The target is the single-stranded DNA-binding protein of Asticcacaulis: MSTASFTTLIANVGRIDPTKTFGDDRQLATFSVAVSRRFKAKGETVEETDWYTVKTNLPHLINMIENHIKKGDQIIISGAQSHKTFDRQNGEKGMAVEIFAHAIQFNISKKPDAKDGANEAGQQQTHDLDDEIPF

The starting design is a 92-residue helical minibinder: SSFIEFILKNKGLSPEEILEIIRNLFKEAAVYIDDDDDFNDFDMFYVSAKSVLEDYAIFADDAKVAEKLRKLADDLNYNIVQDLIEDVKAAQ

Backbone model:
Amino acid sequence: MSTASFTTLIANVGRIDPTKTFGDDRQLATFSVAVSRRFKAKGETVEETDWYTVKTNLPHLINMIENHIKKGDQIIISGAQSHKTFDRQNGEKGMAVEIFAHAIQFNISKKPDAKDGANEAGQQQTHDLDDEIPF
Amino acid sequence: SSFIEFILKNKGLSPEEILEIIRNLFKEAAVYIDDDDDFNDFDMFYVSAKSVLEDYAIFADDAKVAEKLRKLADDLNYNIVQDLIEDVKAAQ
């Protein structure tokens, strides 16, 4: 029996890194995402942002990242979470949270453009629920 | 530069592997430099740079090579990553 984690984020895309290649045909795509939350403390609105690193080796997700995802997009990410700790220069501990994604969907809301009159495709989502991460 | 010297310490890697790692890190640094965000998070870039080395360790066929790559990732520090950024700026 193995253990697993399942994490879903609604997040905004930050830095998108160039896809890494290992030997002939193995690839890994990496990008950052931000999840922000707002709450009140002592009558003031406070905004906190958590940064995550998203990775995937699935070819269809890599294609989506390279060709369709842009900085600022809001997306829905599902995958396995892992953590890394490290020491900052000032001696404080830092932690990075990684998501190895098996599904990515755009969180897009489109308004119909009545002035164009053009046929617009409905919202499209790329969705892969059954892929397994081979780590 | 100290970044190049740092990468070249690992004599267990082929020249091709070393060059590929350098290319990937230079490309990631170029993206980081071009990001005009006021909250450009150096900690995230630093972890990303360590992850390049760790990713190569995961895909390594030889366990001794993987171990050397993990150690290289562990030894990567903020000053070396800053030198990487400066090397990329000078190359632009």

The site is a spread of strands and loops rich in positive charge. Helix 3 of the binder makes most of the contacts. At one end, its Asp55, Tyr56 and Phe59 gather around target Phe22, and at the other, its Asp43, Tyr46 and Val47 meet target Phe86. Helix 2 runs beside target Arg15 to Lys20, while acidic binder residues pair with several of the target's lysines and with its Arg88.

All structures here, and all verdicts on whether binding rises, falls or holds, are computed rather than measured. Each step makes replacements in the parent sequence, meaning the best design so far.

## Step 1: N24W/V31M/D43W/Y78E

Should we worry that N24W/V31M/D43W/Y78E might wreck binding?

Prediction: Yes, binding is expected to worsen, so the parent sequence stays.

In the parent, binder Asp43 forms a salt bridge with target Arg88, and binder Tyr78 lies against that arginine. Binder Val31 rests on target Arg15 and Pro18, while Asn24 only grazes the site. The variant cannot be placed reliably. Losing the salt bridge may hurt, but no single replacement can be blamed.

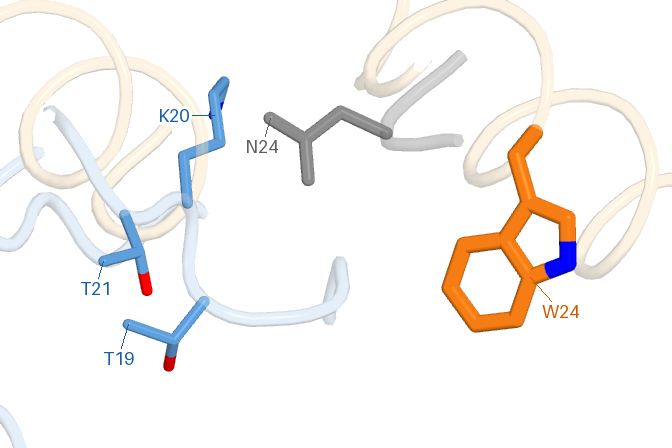
N24W overlaid on the parent's pose, with the old side chain in gray, the new one in orange, and target Thr19, Lys20 and Thr21 in blue. Here and below, any dashes link polar atoms that lie close in one sampled model; only those that persist from model to model count as bonds in the text.

## Step 2: E20Q/S48A/D55A/F59Y

Does E20Q/S48A/D55A/F59Y improve on the parent sequence?

Prediction: No, modelled binding declines, and the variant is dropped.

Binder Glu20 and Ser48 hardly reach the target, whereas Phe59 sits against target Phe22 and Arg26. Binder Asp55 touches target Phe22 and Leu28 and pairs with target Lys55. Alanine cannot keep that charge pair, a plausible cost, though four simultaneous changes and an uncertain pose leave the cause open.

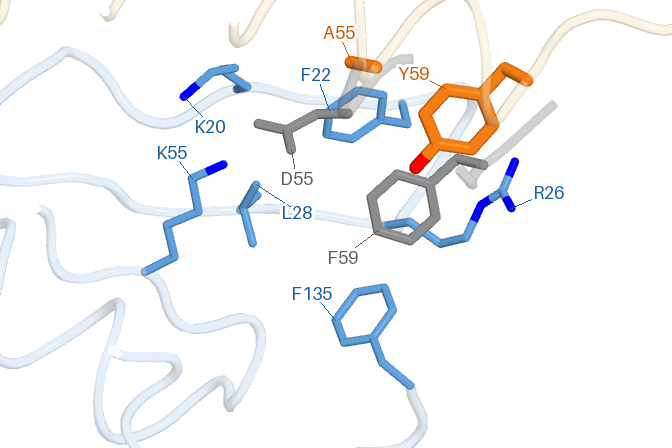
D55A and F59Y overlaid on the parent's pose, near target Phe22, Arg26, Leu28 and Lys55.

## Step 3: F45W

Would F45W bind more weakly than the parent sequence, or more strongly?

Prediction: More weakly, most likely, so Phe45 stays.

Binder Phe45 belongs to helix 3 but has no lasting target contact, and the variant yields no dependable complex. A larger ring might disturb the binder's own packing, but the contacts offer no explanation.

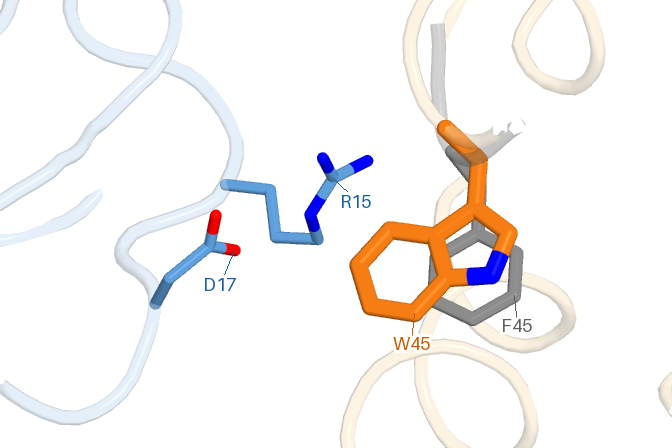
F45W, with target Arg15 and Asp17.

## Step 4: S2K

Is there reason to fear that S2K will spoil binding?

Prediction: No, it should enhance binding greatly, and S2K joins the parent sequence.

Neither serine nor lysine at this helix 1 position holds a contact with the target, yet the interface shifts. Binder Asn40 gains a hydrogen bond to target Arg15. Binder Phe42 settles against target Gln89, whose backbone now hydrogen-bonds to binder Asp43. Meanwhile, binder Asp43 and Tyr46 lose their packing against target Phe86. The benefit appears indirect, and how the lysine brings it about is unclear.

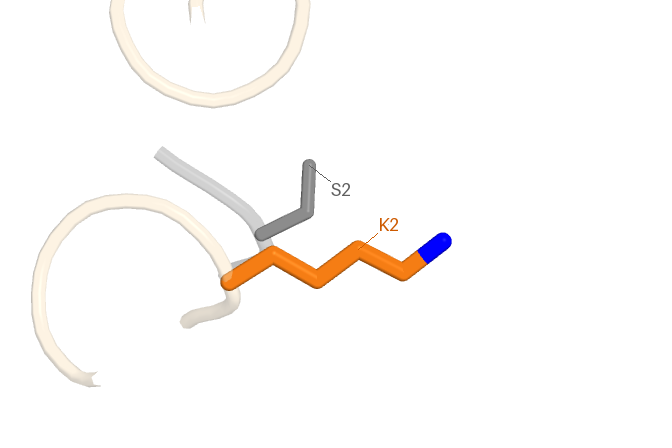
S2K, with no target residue close enough to draw.

## Step 5: F59Q

Compared with the new parent sequence, does F59Q bind better?

Prediction: No, computed binding falls sharply, and Phe59 is kept.

Binder Phe59 presses against target Phe22 and Arg26 and makes a backbone hydrogen bond to the arginine. With glutamine, no convincing pose emerges. Since glutamine could still offer the same backbone, the missing ring is the likelier problem.

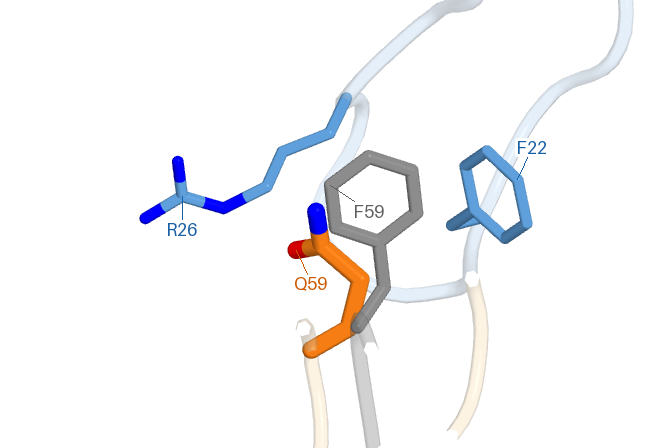
F59Q beside target Phe22 and Arg26.

## Step 6: Y56G

Does Y56G make binding weaker or stronger?

Prediction: Probably weaker, so the parent sequence keeps its tyrosine.

Binder Tyr56 lies against target Phe22 and hydrogen-bonds to the backbone of target Thr21. Glycine leaves only a glancing contact with Phe22. Binder Asn24 picks up a bond to the Thr21 backbone, but binder Asp43 loses its bond to target Gln89. The lost packing probably matters, and glycine also tends to destabilize helices.

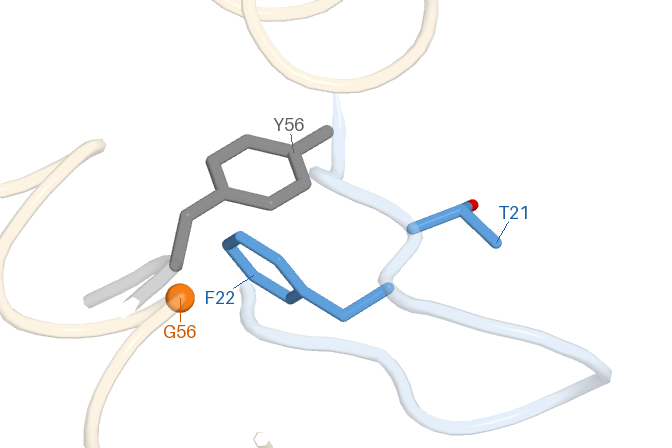
Y56G beside target Thr21 and Phe22.

## Step 7: E20K/N24H/Y32L/D41G

Should we be concerned that E20K/N24H/Y32L/D41G could damage binding?

Prediction: Yes, binding is predicted to worsen, and the set is discarded.

On the binder, E20K gives up a hydrogen bond to the backbone of target Gly23, Y32L loses a faint touch on target Arg15, and D41G removes a salt bridge to target Arg88. Binder His24 keeps contact with target Lys20 and adds Pro18.

Elsewhere, helix 3 gains some packing, but salt bridges to target Lys20 and Lys71 vanish, as does the hydrogen bond to Arg15. The polar losses may outweigh the packing gains, though they cannot be pinned on one replacement.

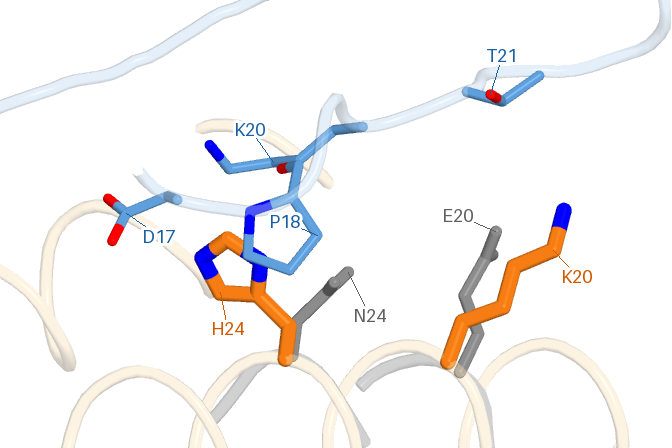
N24H and E20K, with the old binder overlaid on the new pose, near target Asp17, Pro18, Lys20 and Thr21.

## Step 8: F59N

Is binding improved in the F59N version?

Prediction: No, expected binding drops steeply, so the parent sequence stands.

The asparagine variant has no trustworthy pose. Like glutamine, it puts a polar amide where a ring met target Phe22 and Arg26. Together, the two results suggest that this patch favors a broad aromatic surface.

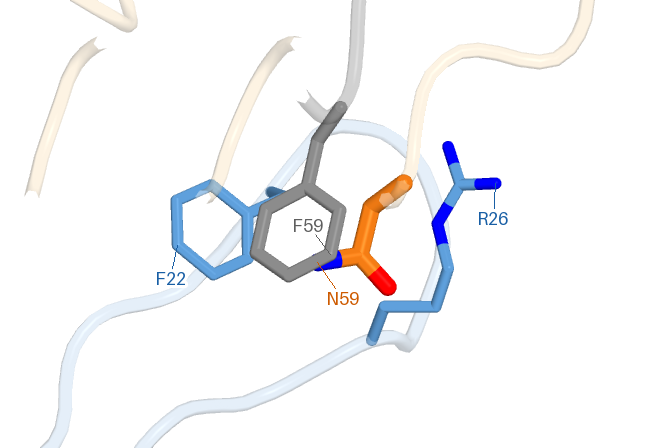
F59N beside target Phe22 and Arg26.

## Step 9: Y56L

Would Y56L loosen or tighten the binder's hold?

Prediction: Loosen it considerably, most likely, and Tyr56 stays.

Leucine is hydrophobic and suits a helix, but it has neither a flat ring for target Phe22 nor a hydroxyl for the backbone of target Thr21. Hydrophobicity alone seems insufficient here. With no reliable model of the complex, why leucine fares worse than glycine remains unexplained.

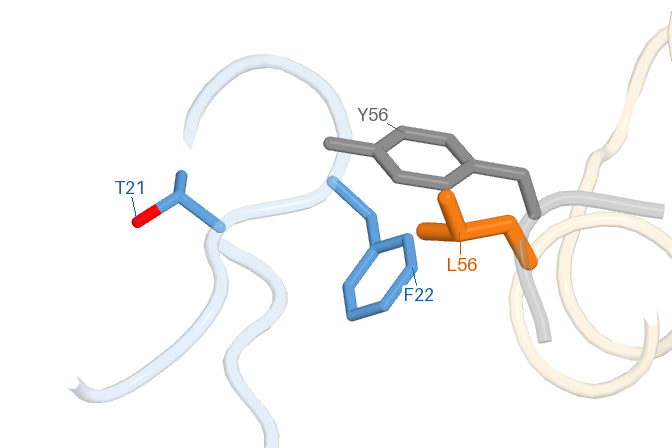
Y56L overlaid on the parent's pose, beside target Thr21 and Phe22.

## Step 10: N24D/D37A/Y56F/D61Q

Is N24D/D37A/Y56F/D61Q a threat to binding?

Prediction: Yes, binding should be far worse, and none of these is kept.

In the parent, binder Asn24 leans on target Lys20 and binder Asp61 skims target Arg26. D37A removes a loop carboxylate that pairs with target Lys71, and Y56F removes the hydroxyl available to target Thr21. Either loss could matter, but the variant's placement is uncertain and the effects cannot be separated.

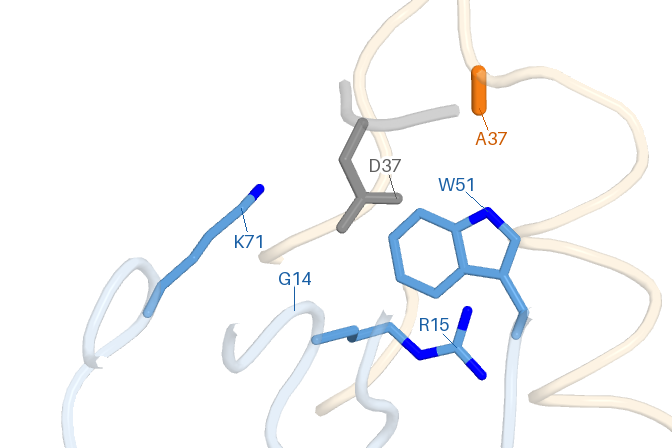
D37A overlaid on the parent's pose, near target Arg15, Trp51 and Lys71.

## Step 11: D87E

Does D87E bind better than the parent sequence?

Prediction: No, modelled binding declines severely, so the aspartate remains.

Binder Asp87, in helix 5, makes no sustained target contact. Glutamate keeps the charge and adds just one methylene group, yet the variant finds no well-defined pose. The contacts do not account for this result.

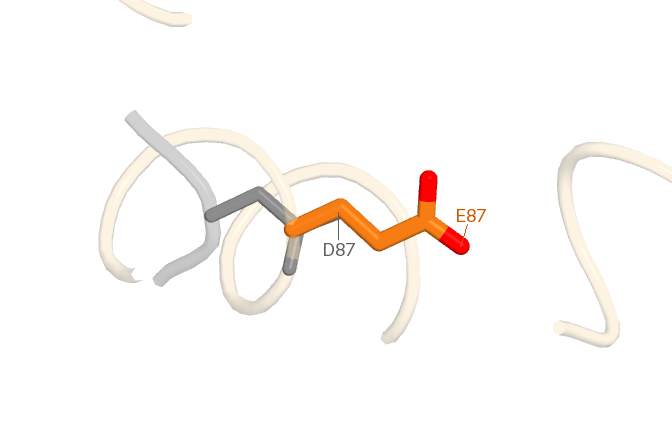
D87E, with no target residue near enough to show.

## Step 12: N24Q

Would the N24Q variant be a weaker binder or a stronger one?

Prediction: Much stronger, most likely, and it becomes the parent sequence.

Like the asparagine before it, binder Gln24 rests against target Lys20, but it also hydrogen-bonds to the backbone of target Pro18. The extra methylene plausibly brings the amide within reach. Binder Asp55 also gains packing and a salt bridge with target Lys20, so helices 2 and 3 both make new contacts with this loop.

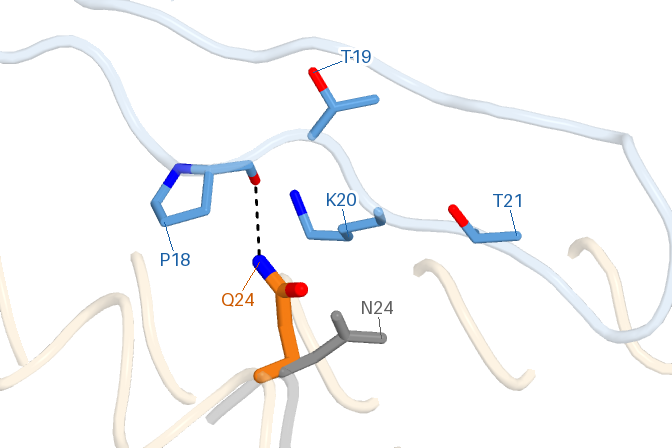
N24Q beside target Pro18, Thr19, Lys20 and Thr21.

## Step 13: Q24E/S51A/Y56F/D61Y

Should we worry about binding with Q24E/S51A/Y56F/D61Y?

Prediction: Yes, a large loss is expected, and the parent sequence is unchanged.

No credible pose is available, so the clues come from the parent. Glutamate cannot donate binder Gln24's hydrogen bond to target Pro18. S51A removes a hydroxyl bonded to target Lys55 and Lys84, and D61Y removes a salt bridge to target Arg26. Y56F retains a ring for target Phe22. The polar losses may add up, but their individual shares are unknown.

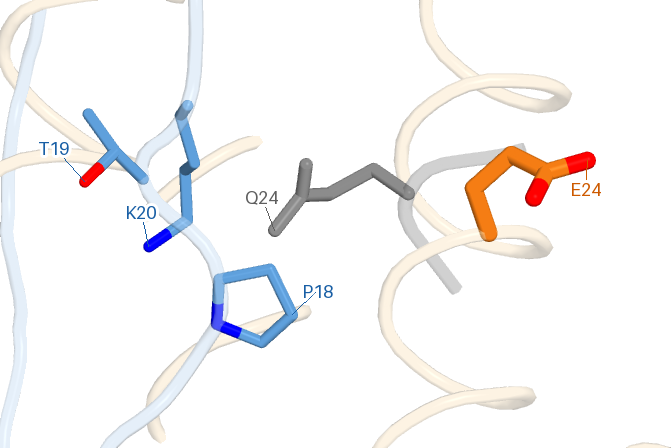
Q24E overlaid on the parent's pose, near target Pro18, Thr19 and Lys20.

## Step 14: K27R

Does K27R give better binding than the parent sequence?

Prediction: No, computed binding is on a par, and Lys27 stays.

Lysine and arginine at this helix 2 position both lie against target Pro18. Each is long and positively charged, and either seems able to supply the contact.

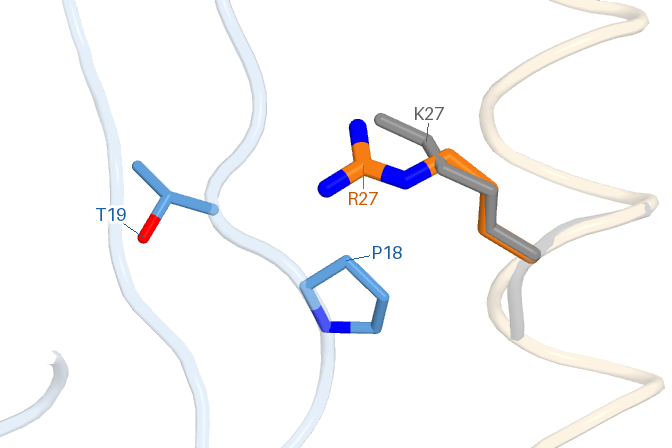
K27R beside target Pro18 and Thr19.

## Step 15: E17L/E20K/F42L/F59Y

Would E17L/E20K/F42L/F59Y weaken binding or strengthen it?

Prediction: Strengthen it, most likely, and all four are carried forward.

Binder Tyr59 preserves the phenylalanine's contacts with target Phe22 and Arg26 and adds a hydrogen bond to target Asn57. Binder position 17 stays off the interface, position 20 remains at its fringe, and Leu42 only brushes target Gln89, where Phe42 made fuller contact.

The new hydrogen bond is an appealing explanation, but no variant isolates it. Both F59Y and E20K also appear in earlier sets that fared worse, so a set's outcome need not apply to each member.

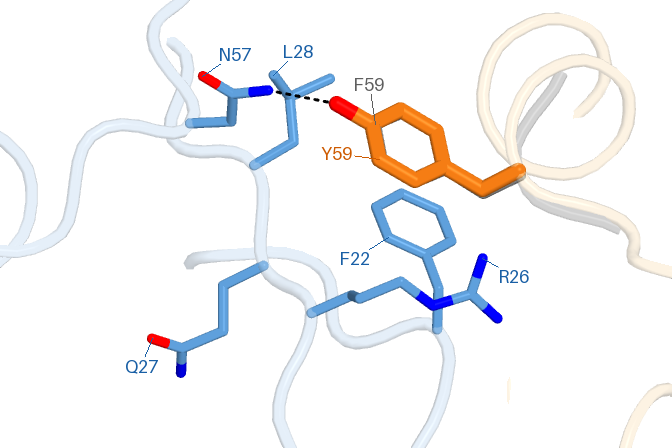
F59Y among target Phe22, Arg26, Gln27, Leu28 and Asn57.

## Step 16: Y78F

Is there cause to fear that Y78F will harm binding?

Prediction: No, it seems to leave modelled binding alone, and Tyr78 is retained.

Binder Tyr78, in helix 5, lies against target Arg88 and Gln89 and hydrogen-bonds to the backbone of target Asp87 and Gln89. Phenylalanine loses those bonds but keeps the packing, which suggests that the hydroxyl adds little here.

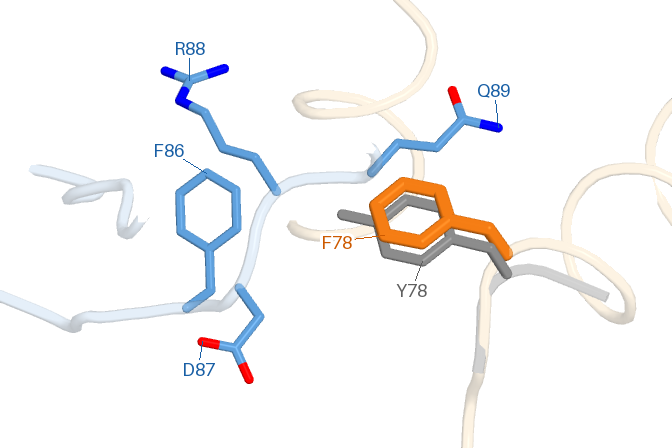
Y78F beside target Phe86, Asp87, Arg88 and Gln89.

## What this target wants

The best design, predicted to bind far better than the start, carries S2K/E17L/E20K/N24Q/F42L/F59Y: SKFIEFILKNKGLSPELILKIIRQLFKEAAVYIDDDDDFNDLDMFYVSAKSVLEDYAIYADDAKVAEKLRKLADDLNYNIVQDLIEDVKAAQ

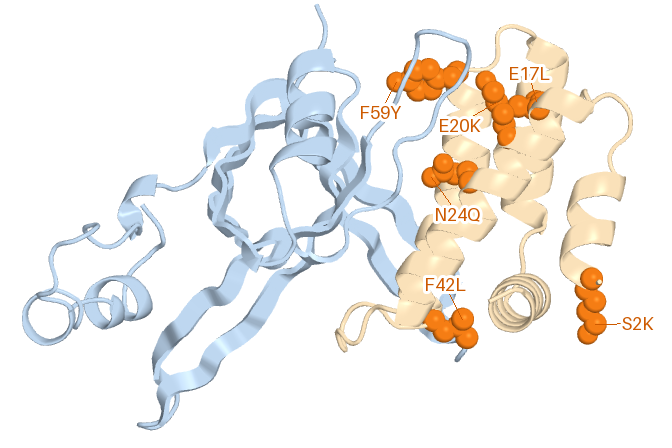
The final complex, with the target in pale blue, the binder in pale orange, and side chains that differ from the start as orange spheres.

The predictions favor aromatic rings around target Phe22, with tyrosine at binder position 56 and tyrosine or phenylalanine at 59. At binder position 24 they favor glutamine, which can donate a hydrogen bond to the backbone of target Pro18.

The favored design also meets the target's positive charges with acids. Binder Asp35 and Asp37 pair with target Lys71, Asp43 with target Arg88, Glu54 with target Lys84, Asp55 with target Lys20 and Lys55, and Asp61 with target Arg26. Binder Asn40, Ser48 and Ser51 add hydrogen bonds, while Tyr46 and Val47 cover target Phe86. None of these positions is changed alone, so their individual importance is inferred.

There is room for arginine at binder position 27 and phenylalanine at 78. Away from the interface, the predictions prefer binder Lys2, Phe45 and Asp87, for reasons the contacts do not reveal. They argue against amides at 59, glycine or leucine at 56, and sets of replacements that strip acidic partners from the target's lysines and arginines.